Q: What are the starting sequences?

A: The target is a bacterial monooxygenase: MIMVILHYPALLPTLEELRADKEKSVPFFESEIPGLIDKTWGTNERTGRGASVYHFEDLVSAEAWFNSERQRSFRAQNNATLEYFDVAAVAFKRPLKEHARA

The starting design is a 72-residue minibinder: MESIEELRRELKILIRWADELEEEFRNSGPFSDEEERELEEAIETYENNPDDSDSLYKAANRLERLLQRYFF

Modelled complex:
């Protein structure tokens, strides 16, 4: 599994505006990108910076999305950068079983 | 300030990228009806307002924002 982090200048002035904008593309990312597991958009209003975090099944799928001429040129035009990471481990909170420690 | 030639070249490139994205996903498409109209308006500006720097600049900004929605 591959994690990709895209960094860029903030696209919109507020979190509320960013949510409204990105909500329009959510269905596309949920269904159309081969090998995409999930995507999260974030913004830091204090620094004026944004980020998108992607998880892909494999490097081939991630590169198929990011390495087209249009994608590379668009990032360069907008001062955006990418980093690729192999996913080493994942932790998430889950409910404790009700009788696990009675 | 960018020249009219530079604005036209930038807008043409943005139109090309939007068209390519739409063609790649044409069965389901990425673009809503409203987003399709935004692309159509940019094409019309490019074709019908070749010497209007304000209109070209506004069209390029709208398409750049549209592409940011799908590329970022």
């Amino acid at each position: 599994m591959i994690m990709v982090i895209l960094h860029y200048p903030a696209l919109l002035p507020t979190l509320e505006e960013l949510r409204a904008d990105k909500e329009k593309s959510v269905p596309f990312f949920e269904s159309e990108i081969p090998g995409l597991i999930d995507k999260t958009w974030g913004t830091n209003e204090r620094t004026g910076r944004g980020a998108s975090v992607y998880h892909f099944e494999d490097l081939v799928s991630a590169e198929a999305w990011f390495n087209s001429e249009r994608q590379r040129s668009f990032r360069a035009q907008n001062n955006a950068t990418l980093e690729y990471f192999d996913v080493a481990a994942v932790a998430f909170k889950r409910p404790l079983k009700e009788h696990a420690r009675a | 300030m960018e020249s009219i030639e530079e604005l036209r070249r930038e807008l043409k490139i943005l139109i090309r990228w939007a068209d390519e994205l739409e063609e790649e996903f044409r069965n389901s498409g990425p673009f809503s009806d409203e987003e399709e109209r935004e692309l159509e308006e940019a094409i019309e500006t490019y074709e019908n307002n070749p010497d209007d720097s304000d209109s070209l600049y506004k069209a390029a900004n709208r398409l750049e924002r549209l592409l940011q929605r799908y590329f970022f």

Q: Where do they meet?

A: The binder's first and third helices lie against helices of the target, around F28, W65, R70 and F74. The binder's last residue, F72, reaches toward the target's strands near L6 and Y8. All structures and effects here come from computation, not experiment.

Q: What does L67A do, in the third helix?

A: It ranks far lower than the start. Leucine rests against the target's F74, and with alanine no reliable complex is predicted, suggesting that this hydrophobic contact needs the longer side chain.

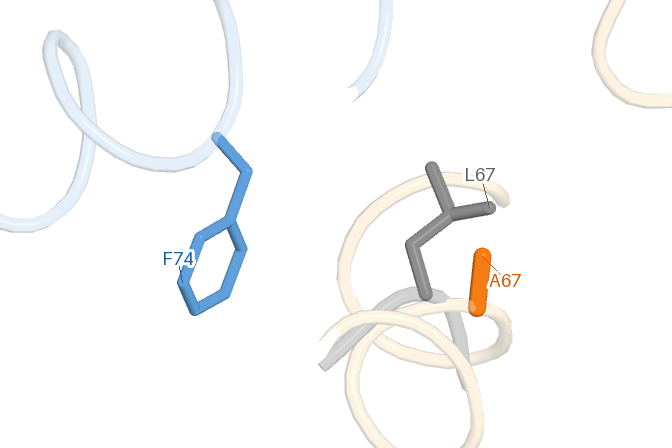
L67A beside the target's F74, with the old side chain gray, the new one orange and target residues blue. The close-ups each come from a single predicted structure, whose polar contacts are dashed; the text goes by what most predictions agree on, which may be fewer bonds.

Q: And E10R with L21F, in the first helix?

A: The predicted effect is positive, and this becomes the current lead. Position 10 has no lasting target contact either way. Leucine 21 touches only the target's W65, while phenylalanine also reaches F28 and R70. The broader ring plausibly explains the gain, though neither swap is tested alone.

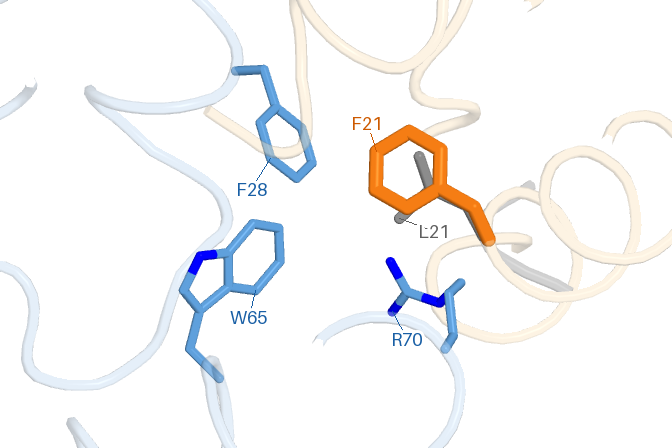
L21F with the target's F28, W65 and R70.

Q: What about L67I, R69E and F71W, all in the third helix?

A: Together they are predicted to be very damaging, leaving no dependable binding geometry. In the current lead, L67 and F71 touch the target's F74, and R69 forms a salt bridge with its D21. Altered shape or reversed charge could each be responsible.

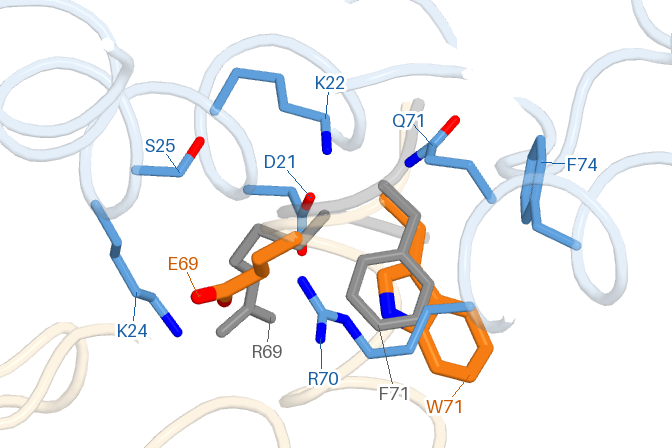
R69E and F71W near the target's D21, K24, R70 and F74.

Q: How do W17I in the first helix, P30L in the following loop and E64N in the third helix fare?

A: They are predicted to be tolerated, ranking about level, so the current lead stays. Isoleucine 17 keeps the target's S73 and F74 but gives up R70 and Q77, while the binder's I13 and L14 pick up Q77 and F74. Leucine 30 meets the target's F28 as proline does, and asparagine 64 trades a hydrogen bond to Q77 for one to N78. Gains and losses may cancel.

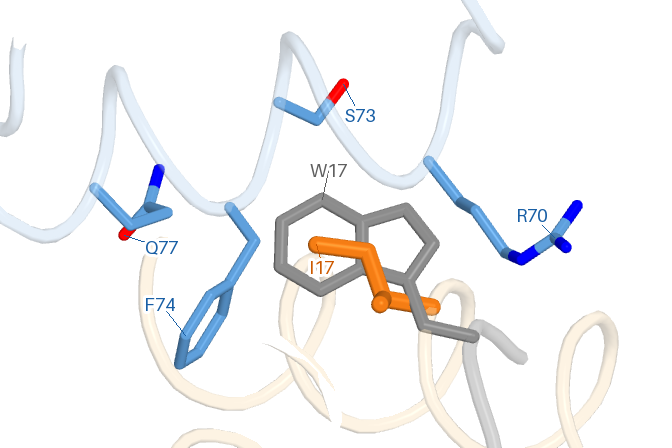
W17I with the target's R70, S73, F74 and Q77.

Q: What does F21Y do?

A: The modelled interaction gets weaker. Tyrosine keeps the target's F28 and R70 but loses W65, and the binder's P30 slips off F28. The added hydroxyl may fit poorly in this aromatic patch.

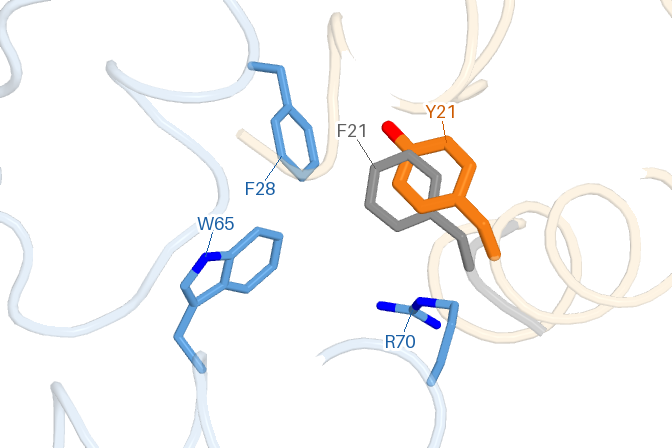
F21Y among the target's F28, W65 and R70.

Q: And E64N by itself?

A: Predicted binding is improved, making this the current lead. Glutamate hydrogen-bonds to the target's Q77, whereas asparagine bonds to N78 and lies against F74. A short, neutral amide seems better suited beside that ring. The gain comes even though the binder's F21 loses contact with the target's W65.

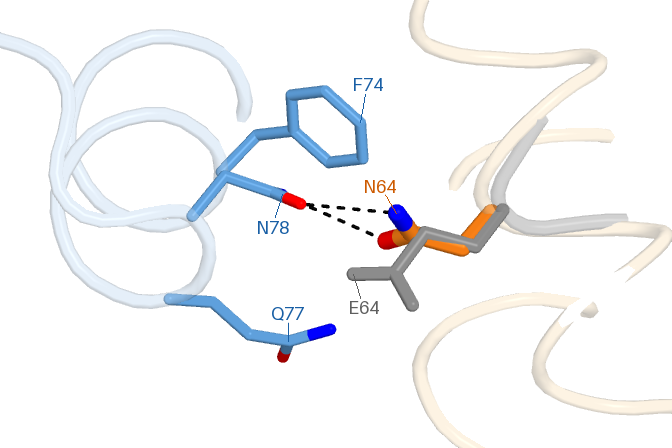
E64N with the target's F74, Q77 and N78.

Q: What about W17I and F25Y in the first helix, with D54E in the third?

A: This design ranks lower. Isoleucine 17 loses the target's Q77, tyrosine 25 keeps phenylalanine's contacts with F28, E32 and W65, and position 54 stays off the interface. The binder's F72 also drops a backbone hydrogen bond to the target's Y54. No single cause stands out.

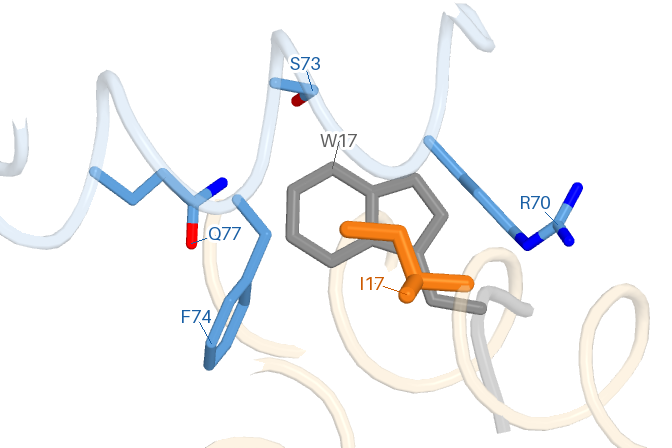
W17I beside the target's R70, S73, F74 and Q77.

Q: And E20K with S28A, in the first helix?

A: The predicted effect is negative. Lysine 20 replaces a glancing contact with the target's R70 by a salt bridge to its E69. Alanine 28 still touches the target's E32 but lacks serine's hydroxyl to bond with it, a loss that may outweigh the new charge pair.

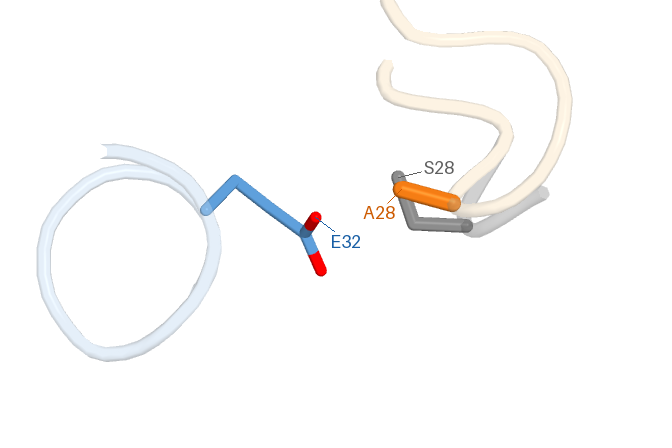
S28A next to the target's E32.

Q: What happens with Q68E and R69D, in the third helix?

A: Predicted binding is reduced. Glutamate 68 keeps the target's L11 and F74 but loses glutamine's hydrogen bond to N78. Aspartate 69 pairs with the target's K22 and K24, yet puts negative charge beside D21, arginine's former partner. The new salt bridges apparently fail to compensate.

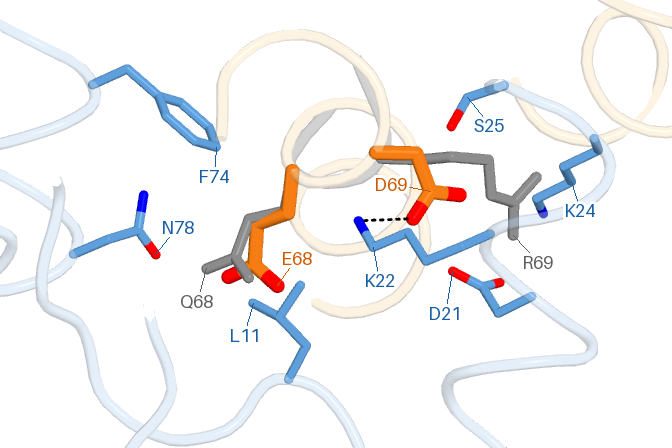
Q68E and R69D near the target's D21, K22, K24, F74 and N78.

Q: How about W17I with Q68H and F71L?

A: The modelled interaction gets stronger, and this is now the current lead. Histidine 68 gives up the target's N78 but adds contact with Y8 and hydrogen bonds to K22. Leucine 71 retains the target's R70 and F74 and gains a backbone hydrogen bond to Q71. Isoleucine 17 covers less than tryptophan, but the binder's I13 and L14 fill in at Q77 and F74, and its R65 pairs with the target's D21. No swap can take the credit alone.

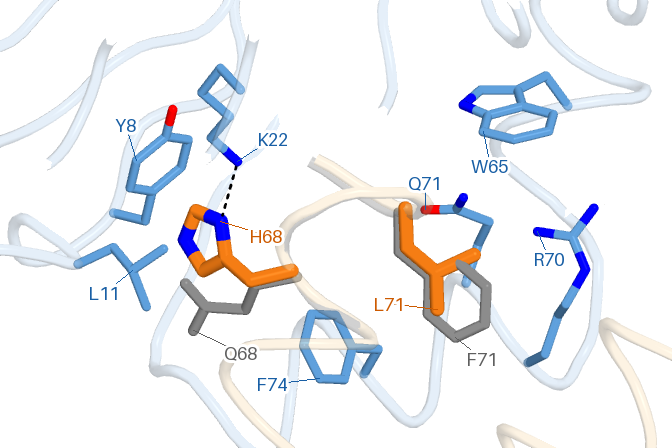
Q68H and F71L with the target's Y8, L11, K22, R70, Q71 and F74.

Q: What do F21Y, R69Q and the terminal swap F72G do?

A: They rank far lower. The binder's F72 sits among the target's L6, Y8, F74, R75, N78 and A80, and glycine leaves only backbone hydrogen bonds there. Glutamine 69 loses the salt bridge to the target's D21, while tyrosine 21 keeps the same partners. The emptied pocket is a likely cause, though not isolated.

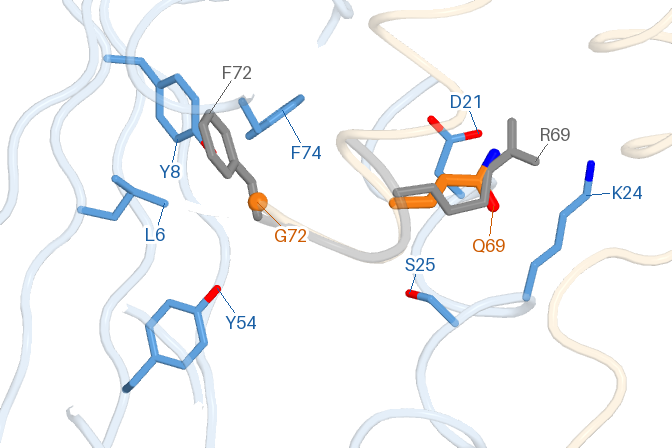
F72G and R69Q near the target's L6, Y8, D21, Y54 and F74.

Q: And R69F with F72Y?

A: The predicted effect is strongly negative. Phenylalanine 69 cannot pair with the charge of the target's D21. Tyrosine 72 keeps most pocket contacts and adds hydrogen bonds to the backbone of the target's F74 and R75, but loses N78. The missing salt bridge, a crowded hydroxyl or both may be costly.

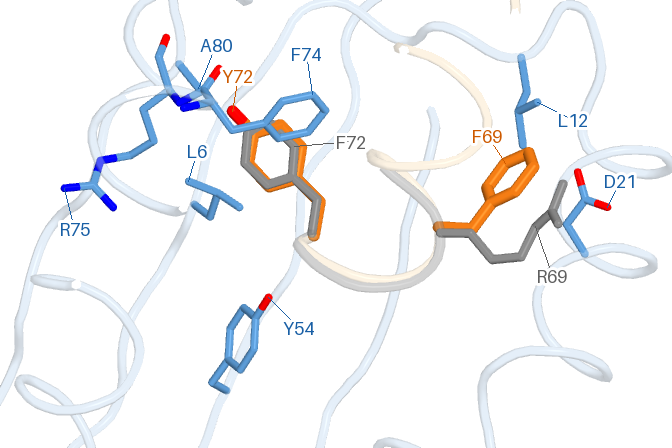
R69F and F72Y near the target's L6, D21, F74, R75 and A80.

Q: What about Y70H, in the third helix, with F72R?

A: Predicted binding is greatly reduced. Tyrosine 70 lies against the target's S25 and F28, whereas histidine only grazes that region. Arginine 72 loses the target's R75 and A80 and the backbone bond to W41, and its charge probably suits this largely hydrophobic pocket poorly.

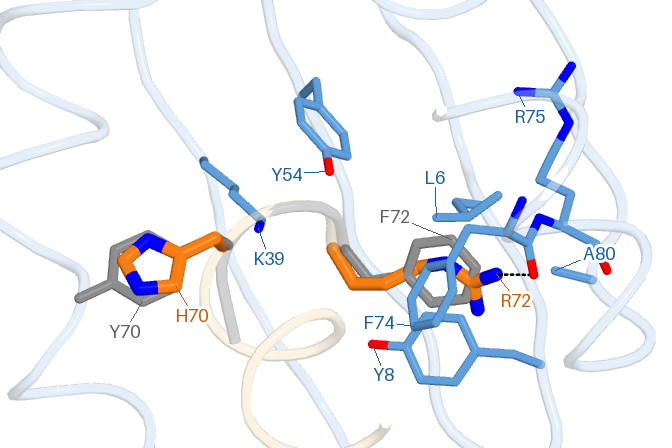
Y70H and F72R, with the target's L6, Y8, K39, F74, R75 and A80.

Q: What does R69K do alone?

A: It ranks lower. Lysine keeps the positive charge but loses the salt bridge to the target's D21 and the close contact with K24. Arginine's longer reach and broad charged tip appear to matter.

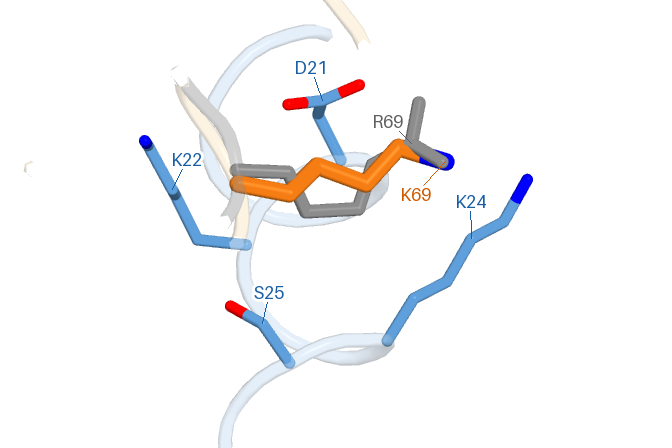
R69K with the target's D21, K22, K24 and S25.

Q: And E35H, in the second helix?

A: The modelled interaction gets weaker. Glutamate only brushes the target's K24, histidine makes no lasting contact, and the binder's L71 loses the target's R70. A weak attraction to K24 may be lost, but the contacts explain little.

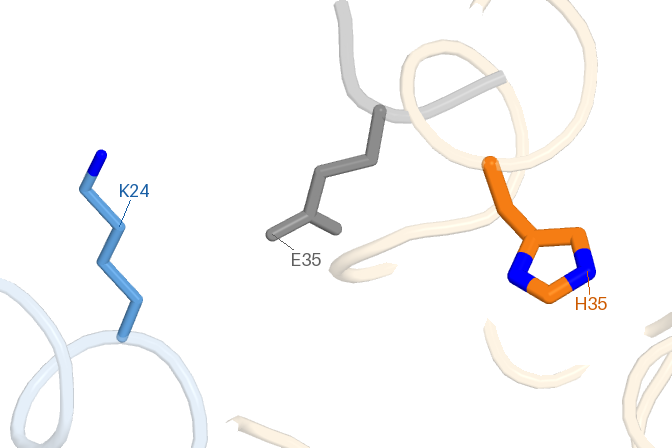
E35H near the target's K24.

Q: How do I13T, in the first helix, and N64Y fare?

A: They are predicted to be very damaging. Threonine 13 still touches the target's Q77. Tyrosine 64 adds contact with L11 but loses the hydrogen bond to N78, and the binder's F72 loses its backbone bond to W41. The bulky ring may disturb the seating of the binder's tail.

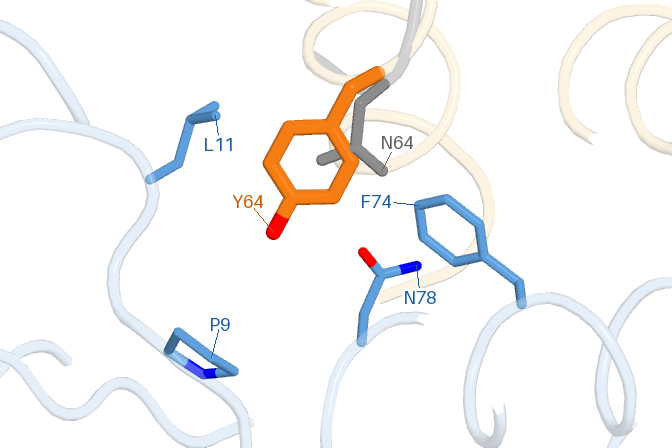
N64Y with the target's P9, L11, F74 and N78.

Q: And I13T with F21R and N64M?

A: This design ranks far lower, with no trustworthy complex predicted. Arginine 21 would bring positive charge near the target's R70, and methionine 64 lacks the amide that bonds to N78. Those are possibilities only, and threonine 13 may contribute.

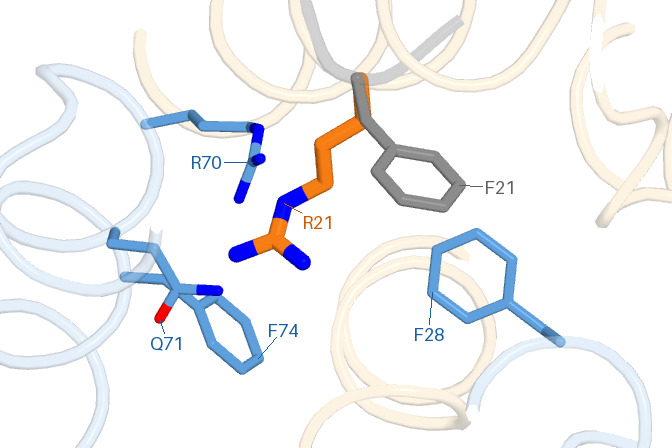
F21R laid onto the earlier design's pose, with the target's F28, R70, Q71 and F74.

Q: Which design is best overall?

A: The one carrying E10R, W17I, L21F, E64N, Q68H and F71L. It ranks far higher than the start, with a confidently predicted interface.

Its sequence is: MESIEELRRRLKILIRIADEFEEEFRNSGPFSDEEERELEEAIETYENNPDDSDSLYKAANRLNRLLHRYLF

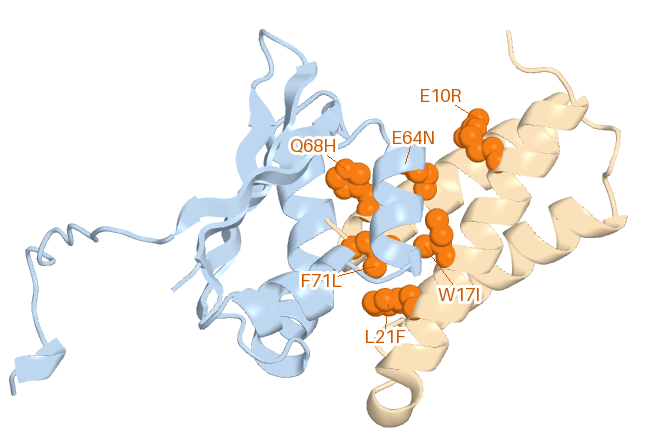
The final complex, with the target pale blue, the binder pale orange and side chains that differ from the start as orange spheres.

Q: What does this target want from a binder?

A: The predictions favor hydrophobic cover for the target's F74, from binder L67 along with L14, I17 and L71, and aromatic rings at binder positions 21, 25 and 70 around the target's F28. They favor a terminal F72, its ring in the pocket by the target's L6 and Y8 and its backbone bonded to the strands. The preferred polar residues are asparagine at 64 for the target's N78 and arginine at 69 for D21, with histidine at 68 reaching K22 in the best combination.

The clearest swaps to avoid are alanine at 67, tyrosine at 21 and lysine at 69. Designs that replace F72, enlarge N64 or put an acid at 69 also rank lower, though always alongside other swaps.